Designing a nanobody against putative XRE family transcriptional regulator 1

The site on putative XRE family transcriptional regulator 1 poses a problem of mixed chemistry. Aromatic rings lie among small polar side chains and many charged ones, so a binder must cover greasy surface while finding partners for the polar groups it takes out of water. All structures here are computer models, and the outcomes are predicted from them rather than measured.

Target sequence: MTKTTMTTSSKGESKMNAKGKTIKKLRKYRLDRGLTIYSLADKLGVNFSTVSYWETGEKFPRRQKLEELEDLFDVGYRELFKDLTQEEIEELDRYKNVENKRVDE

Starting nanobody (VHH): QVQLQESGGGLVQAGGSLRLSCAASGSIISLYIMGWYRQAPGKEREFVAGIASSGNTDYADSVKGRFTISRDNDTVYLQMNSLKPEDTAVYYCAAVSPYGGIGGLDPDYWGQGTQVTVSS

Predicted starting complex, target first:
Amino acid sequence: MTKTTMTTSSKGESKMNAKGKTIKKLRKYRLDRGLTIYSLADKLGVNFSTVSYWETGEKFPRRQKLEELEDLFDVGYRELFKDLTQEEIEELDRYKNVENKRVDE
Amino acid sequence: QVQLQESGGGLVQAGGSLRLSCAASGSIISLYIMGWYRQAPGKEREFVAGIASSGNTDYADSVKGRFTISRDNDTVYLQMNSLKPEDTAVYYCAAVSPYGGIGGLDPDYWGQGTQVTVSS
């Protein structure tokens, strides 16, 4: 069912970090630029939870912020807000490993 | 290897306060966003508050102005004021990759949880 399974079960789900969860291409574009969730938030003058909610589709940016995202990434909002496939989500999860890279300041 | 241990939960009357603590250990813990999440019975685990390594803080809308997250070296605190029955939940300390997100499945490490019960 929708989002419920994401928060209470993790056994055997390591390859599907976001099972039942939607992730927008915005996250891919952020990671391609080497940006942490808080460094992108700082660039846009928003809270880092706001960036996360945009990336999950739980919230959508107002026009001014949408234009700022388009300008920052040089990509239209229709591309930024397409869903990632489950394969793509799994690929991005490999980029989360803090032990293997420097944290953006 | 990151290890997280919560303390400070309990029973409190509405309008009261509690302070949760999370003892965190691990050589790389300073690189993580440290967060508090909560889960009420029958609901999804949800983000409550987070503090980035930069010191930036963030809060769920439902707790803004009432809860304060802070960090002192390897200890993370959640000061919870003006508590409401709706705040009743198990509260979890979590370590979140700065390259991920703050959704309920995004944290890499979790504590065991501490119960907070707010009675009317």
């Amino acid at each position: 069912m929708t989002k419920t399974t994401m928060t209470t079960s993790s056994k055997g789900e390591s390859k599907m970090n976001a099972k039942g969860k939607t992730i927008k291409k915005l996250r891919k574009y952020r990671l391609d630029r080497g940006l942490t969730i808080y460094s992108l938030a700082d660039k846009l003058g928003v809270n880092f939870s706001t960036v996360s909610y945009w990336e999950t589709g739980e919230k959508f940016p107002r026009r001014q912020k949408l234009e700022e995202l388009e300008d920052l990434f040089d990509v239209g909002y229709r591309e930024l807000f397409k869903d990632l496939t489950q394969e793509e989500i799994e690929e991005l999860d490999r980029y989360k490993n803090v032990e293997n890279k420097r944290v953006d300041e | 290897q990151v290890q997280l241990q919560e303390s400070g939960g309990g029973l409190v009357q509405a309008g009261g306060s509690l302070r949760l603590s999370c003892a965190a250990s691990g050589s790389i813990i300073s690189l993580y966003i440290m967060g508090w999440y909560r889960q009420a019975p029958g609901k999804e685990r949800e983000f409550v508050a987070g503090i980035a390594s930069s010191g930036n803080t963030d809060y769920a809308d439902s707790v803004k102005g009432r809860f304060t997250i802070s960090r002192d070296n390897d200890t993370v605190y959640l000061q919870m004021n003006s508590l409401k029955p709706e705040d009743t939940a198990v509260y979890y300390c979590a370590a979140v990759s700065p390259y991920g997100g703050i959704g309920g499945l995004d944290p890499d490490y979790w504590g065991q949880g501490t119960q907070v019960t707010v009675s009317s």

Residues are numbered sequentially along each chain, not by an antibody scheme. The binder starts with all three binding loops on the target: CDR1 meets Tyr38, Phe48, Val98 and Val103, CDR2 lies between Tyr38 and Ser49, and CDR3 reaches residues including Arg30, Ser52 and Lys96. Each design is made from and compared with the parent, meaning the best design so far.

What happens on mutating the binder's tyrosine 32 to tryptophan in CDR1 and asparagine 56 to aspartate in CDR2? Predicted binding is much weaker. Tyr32 rested on target Val98; in a shifted pose, Trp32 meets target Asn100 and its backbone bonds to target Tyr38. Asp56 trades a hydrogen bond to target Asp42 for contact with target Phe48, plausibly because the two acids repel.

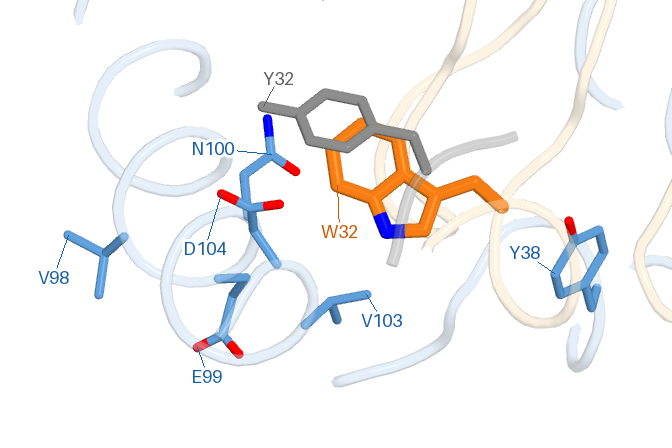
Tyrosine 32 to tryptophan near target Tyr38, Val98 and Asn100, with the old side chain gray, the new one orange and target residues blue. Only one of the repeated predictions is pictured each time, with dashes for its possible hydrogen bonds; the text follows the consensus of the predictions, so the two can differ.

How does the binder respond to leucine 31 to methionine in CDR1 with serine 54 to leucine in CDR2? This design is inferior by the score. Leu31 lay against target Val103 and Ser54 grazed target Tyr38, but neither replacement finds a lasting partner. The binder also moves, breaking the bond from its Asn56 to target Asp42.

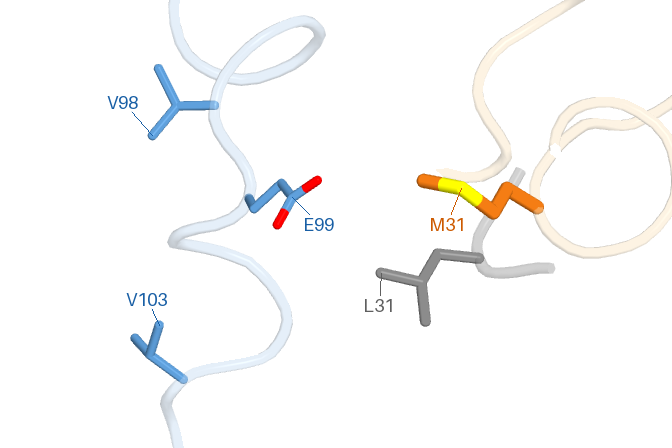
Leucine 31 to methionine, beside target Val98, Glu99 and Val103.

What about tyrosine 32 to lysine, together with serine 97 to glycine in CDR3? The pair is predicted to be severely damaging. In the parent, Tyr32 covers target Val98 and Ser97 bonds to the backbone of target Lys96. The variant cannot be placed reliably, so its contacts are unknown; losing a ring and loosening the loop could each contribute.

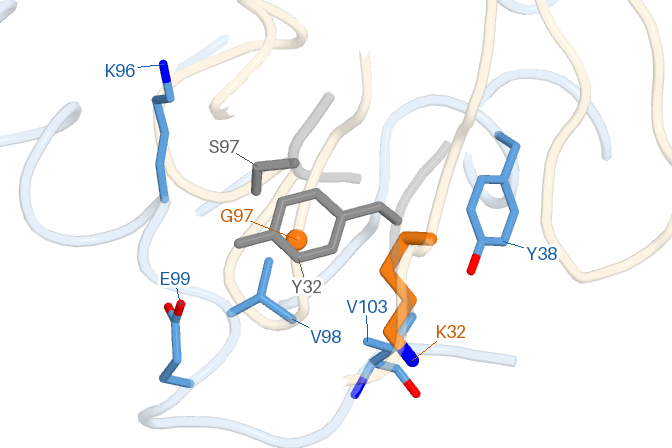
Tyrosine 32 to lysine and serine 97 to glycine, overlaid on the parent's pose near target Lys96 and Val98.

What follows from tyrosine 99 to glutamate and leucine 105 to glutamate, both in CDR3? The model predicts far weaker binding. Binder Tyr99 nestles among target Leu31, Leu35, Thr36, Lys96 and Lys101. Of these, glutamate keeps only Leu31, although its backbone still bonds to target Arg30. Position 105 loses a faint contact with target Asn17. A small charged group probably cannot replace the ring's broad packing surface.

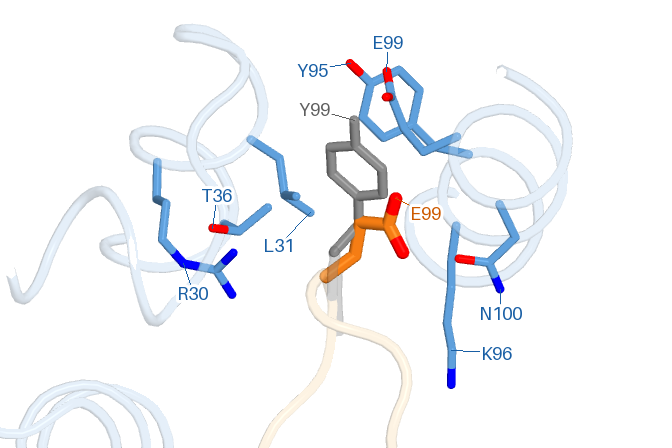
Tyrosine 99 to glutamate, with target Arg30, Leu31, Thr36 and Lys96.

How do leucine 31 to histidine and, in CDR3, aspartate 108 to lysine fare? They are predicted to be damaging. His31 still meets target Val103, while the charge reversal replaces a salt bridge to target Lys96 with one to target Asp104. The pose changes and binder Ser97 also lets go of Lys96, suggesting that the new pairing does not repay what is lost.

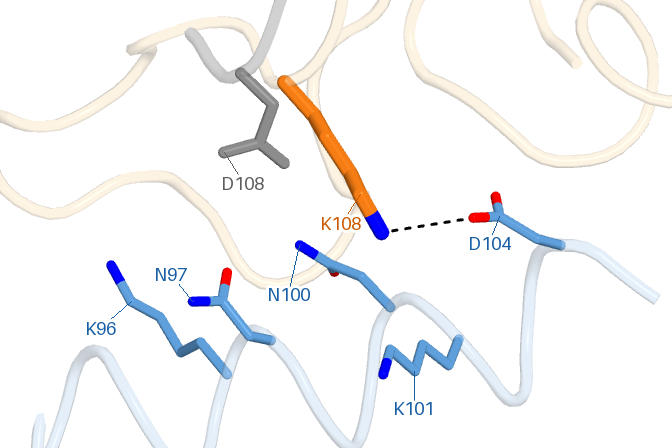
Aspartate 108 to lysine, near target Lys96, Asn100 and Asp104.

What is the effect of isoleucine 51 to tyrosine in CDR2 with aspartate 108 to tryptophan? By the score, the design is far inferior. Position 51 only brushes target Phe48 either way. Trp108 spreads over target Lys96, Glu99 and Asn100 but cannot form the salt bridge. Hydrogen bonds from binder Asn56 and Ser97 vanish as the pose moves, and these polar losses may outweigh the added packing.

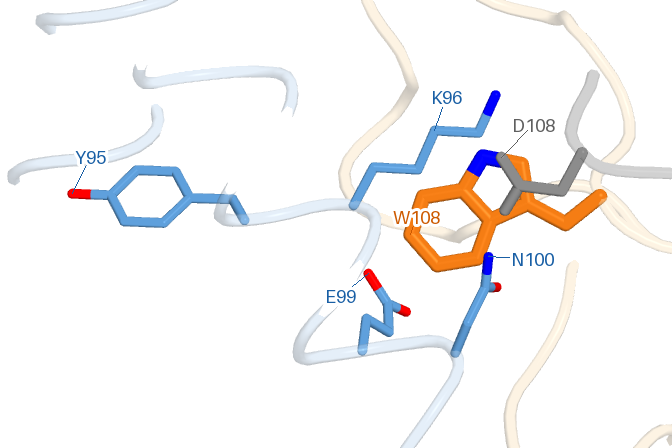
Aspartate 108 to tryptophan, among target Lys96, Glu99 and Asn100.

And leucine 31 to methionine combined with tyrosine 32 to arginine? Predicted binding becomes much weaker. The original CDR1 pair lies against target Val103 and Val98, and no dependable arrangement emerges for the new pair. A charged arginine may be a poor neighbor for valine, though its effect cannot be separated from the methionine's.

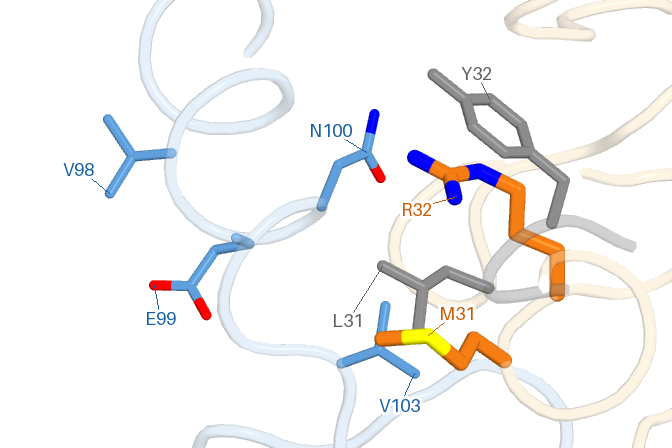
Tyrosine 32 to arginine and leucine 31 to methionine, with target Val98 and Val103.

What comes of asparagine 56 to glutamate plus glycine 104 to leucine in CDR3? These mutations are predicted to be highly damaging. Asn56 bonded to target Asp42, whereas binder Gly104 had no regular partner. The new pose is uncertain, but glutamate, like aspartate earlier, would put a negative charge near an acid. Leucine might also restrict the loop's shape.

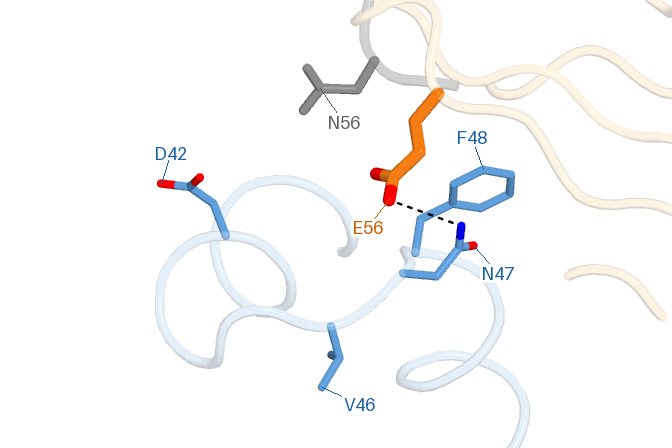
Asparagine 56 to glutamate, near target Asp42 and Phe48.

How does CDR3 take glycine 101 to asparagine and glycine 103 to asparagine? The result is far inferior by the score. Both glycines skim target Ser52, with Gly101 also near target Arg27 and Ile37, and the variant has no trustworthy placement. Such light contacts do not explain the loss. The loop may need glycine's small size or backbone freedom.

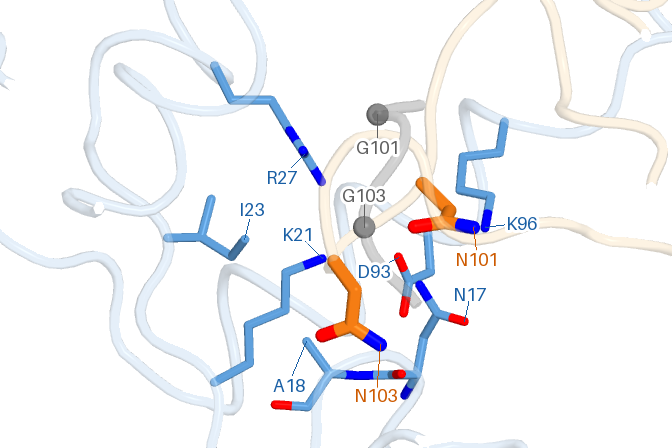
Glycine 101 to asparagine and glycine 103 to asparagine, laid onto the parent's pose near target Lys21, Arg27 and Lys96.

What if CDR2 receives glycine 50 to serine and asparagine 56 to leucine? Much weaker binding is predicted. Gly50 sat at the edge of target Phe48, and leucine's side chain cannot reproduce Asn56's hydrogen bond to target Asp42. The new contacts are unresolved. A preference for a neutral hydrogen bond donor would fit all three replacements at 56, although none was made alone.

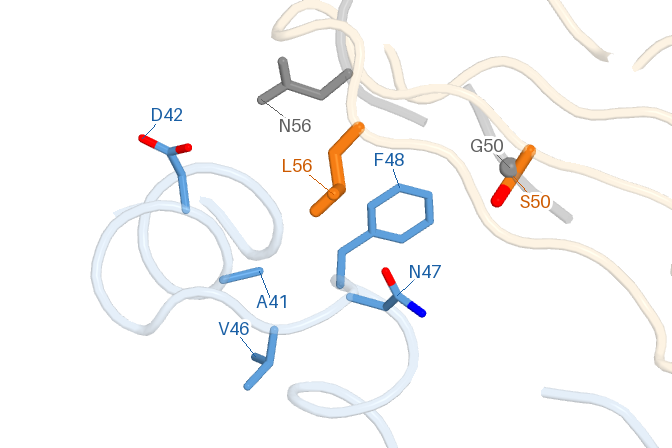
Asparagine 56 to leucine and glycine 50 to serine, with target Asp42 and Phe48.

Where do serine 54 to valine and, in CDR3, aspartate 106 to glutamate lead? The pair is predicted to be advantageous, and this design becomes the parent. Val54 presses against target Tyr38, which serine only grazed. Asp106 had a salt bridge to target Lys21 and a backbone hydrogen bond to target Lys96; Glu106 instead forms salt bridges with target Arg27 and Lys96. Compact packing on the ring, the acid's longer reach, or both may account for the gain.

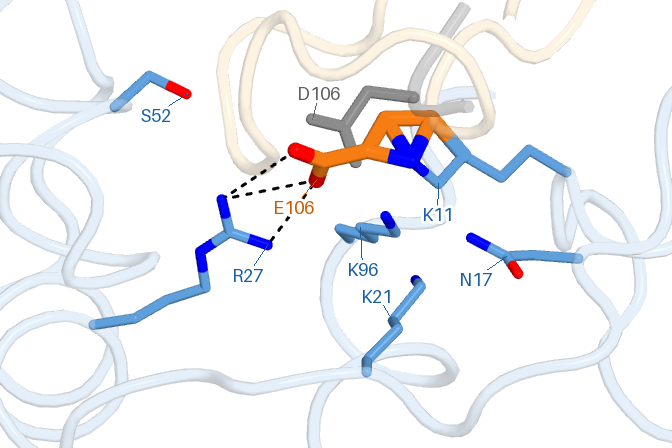
Aspartate 106 to glutamate, among target Lys21, Arg27 and Lys96.

What do leucine 105 to valine and proline 107 to threonine do in CDR3? They are predicted to be very damaging. In this parent, Leu105 leans on target Lys15, while Pro107 has no persistent target contact. The model settles on no clear pose for the variant. Valine may be too short, or proline may be needed to shape the loop.

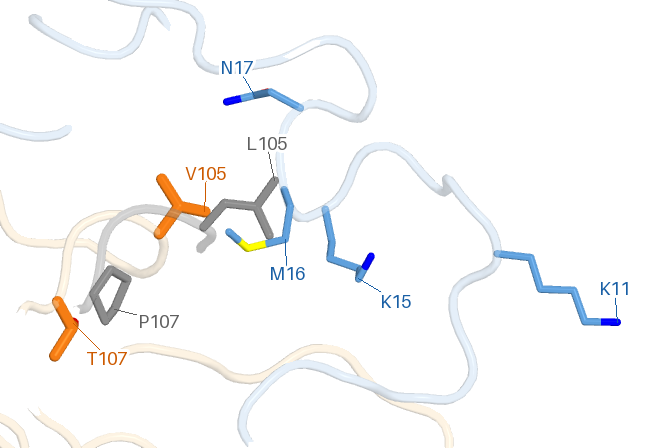
Leucine 105 to valine and proline 107 to threonine, near target Lys15 and Asn17.

How about leucine 105 to phenylalanine with tyrosine 109 to phenylalanine, also in CDR3? Predicted binding is stronger, and both mutations pass into the new parent. With a shift in pose, position 105 leaves target Lys15 and settles against target Ala18, Lys21 and Ile23, whose nonpolar carbons plausibly suit a ring. Position 109 exchanges a glancing contact with target Glu99 for one with target Thr7. The larger contact change is at 105, but neither mutation is tested alone.

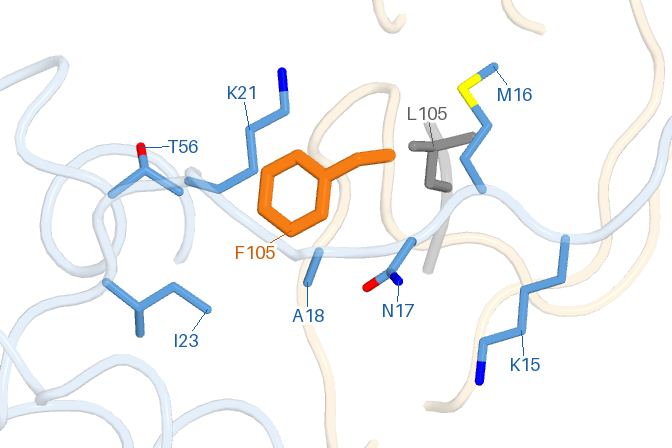
Leucine 105 to phenylalanine, with target Lys15, Ala18, Lys21 and Ile23.

What results from tyrosine 99 to histidine and glycine 103 to glutamate? The design is far inferior to its parent by the score. Tyr99 contacted target Leu31, Leu35, Thr36, Val98 and Lys101, with a backbone bond to target Arg30; histidine keeps only Thr36 in an altered pose. Glu103 merely skirts target Lys21, Arg27 and Thr56. As with glutamate at 99, a smaller, more polar side chain seems unable to fill tyrosine's place.

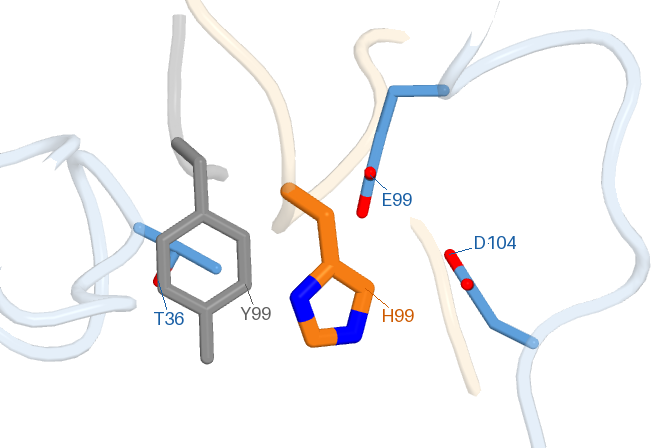
Tyrosine 99 to histidine near target Thr36, with the parent laid onto the new pose.

How do valine 54 to isoleucine and glycine 101 to glutamate compare with the parent? Their predicted binding is far weaker. Val54 lay on target Tyr38, and Gly101 passed close to target Arg27, Ile37 and Ser52. Without a reliable new pose, the cause stays open, though both designs that replace Gly101 are consistent with a need for glycine there.

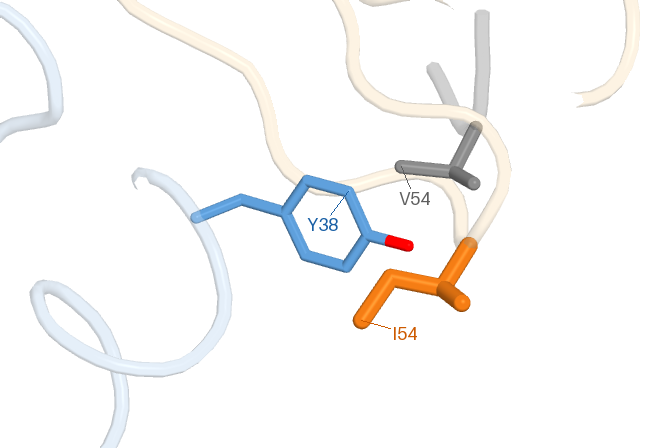
Valine 54 to isoleucine, beside target Tyr38.

What happens in CDR1 with isoleucine 28 to valine and isoleucine 33 to serine? The combination is predicted to be severely damaging. Ile28 hardly reaches target Glu99, but Ile33 contacts both Tyr38 and Phe48 of the target. The variant's position is uncertain; a small polar serine would presumably cover those rings poorly.

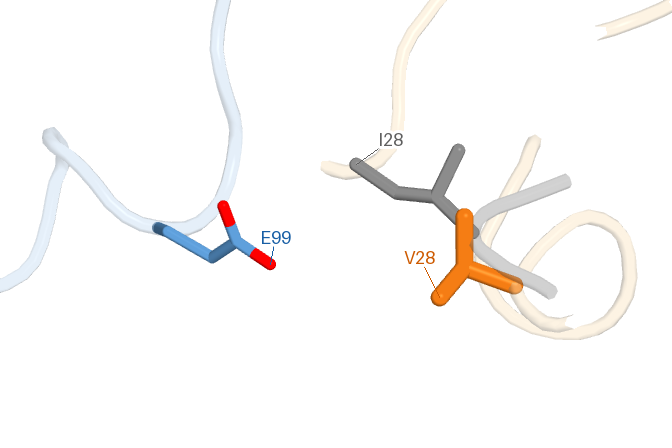
Isoleucine 28 to valine, overlaid on the parent's pose near target Glu99.

What is the outcome of aspartate 58 to valine and tyrosine 59 to leucine in CDR2? Binding is predicted to be much weaker. Asp58 hydrogen bonds to the backbone of target Phe48 and Ser49 and to the Ser49 side chain. Valine still touches both residues but makes none of these bonds, and Leu59 loses tyrosine's slight contact with Ser49. The binder shifts and its Val54, Asn56 and Ser97 lose contacts too, suggesting that Asp58 helps hold it in register.

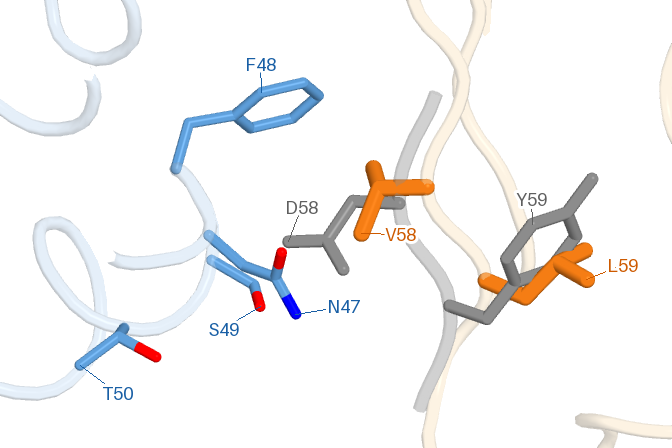
Aspartate 58 to valine and tyrosine 59 to leucine, with target Asn47, Phe48 and Ser49.

What about aspartate 58 to phenylalanine with aspartate 108 to glutamate? By the score, this design is greatly inferior. Asp108 only brushes target Lys15 in this parent, whereas Asp58 holds the hydrogen bonds just described. No convincing pose is found, but phenylalanine, like valine, has no side-chain oxygen to accept those bonds.

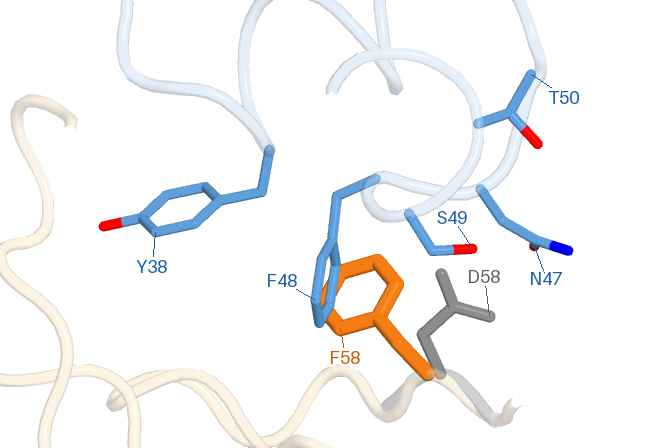
Aspartate 58 to phenylalanine, laid onto the parent's pose near target Asn47, Phe48 and Ser49.

Which design is best overall? It is the one carrying serine 54 to valine, leucine 105 to phenylalanine, aspartate 106 to glutamate and tyrosine 109 to phenylalanine. It is far superior to the start by the score, and its interface is modeled with confidence.

Final sequence: QVQLQESGGGLVQAGGSLRLSCAASGSIISLYIMGWYRQAPGKEREFVAGIASVGNTDYADSVKGRFTISRDNDTVYLQMNSLKPEDTAVYYCAAVSPYGGIGGFEPDFWGQGTQVTVSS

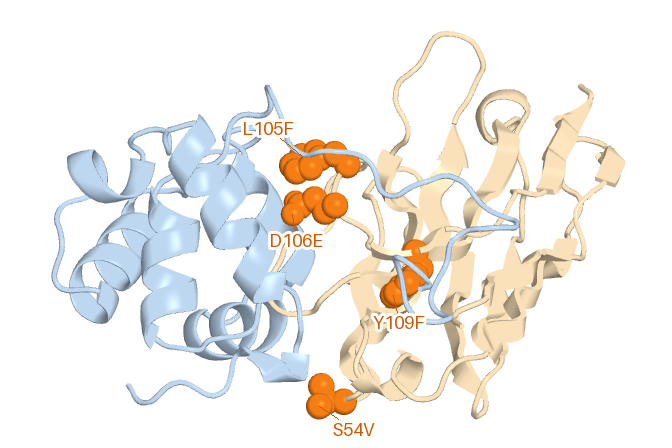
The whole final complex, with the target pale blue, the binder pale orange and the side chains that differ from the start as orange spheres.

What, then, does this target want from a binder? The predictions favor nonpolar packing alongside precisely placed polar groups, though the paired mutations leave each position's share an inference. In CDR3, they favor tyrosine at 99 against target Leu31, Leu35 and Thr36, phenylalanine at 105 against target Ala18, Lys21 and Ile23, and glutamate at 106 reaching target Arg27. Binder Pro98 and Ile102 also supply packing and backbone hydrogen bonds, but were never varied. In the other loops, the favored pattern is hydrophobic Ile33 and compact Val54 on target Tyr38, neutral Asn56 facing target Asp42, and Asp58 bonding to target Phe48 and Ser49.

The predictions disfavor designs with an acid or leucine at binder position 56, a hydrophobic side chain at 58, or a smaller polar one at 33 or 99. They also favor keeping the binder's Leu31, Tyr32 and Asp108, along with Pro107 and the glycines that probably shape CDR3. New contacts appear to be worth little when they come at the cost of the existing hydrogen bonds.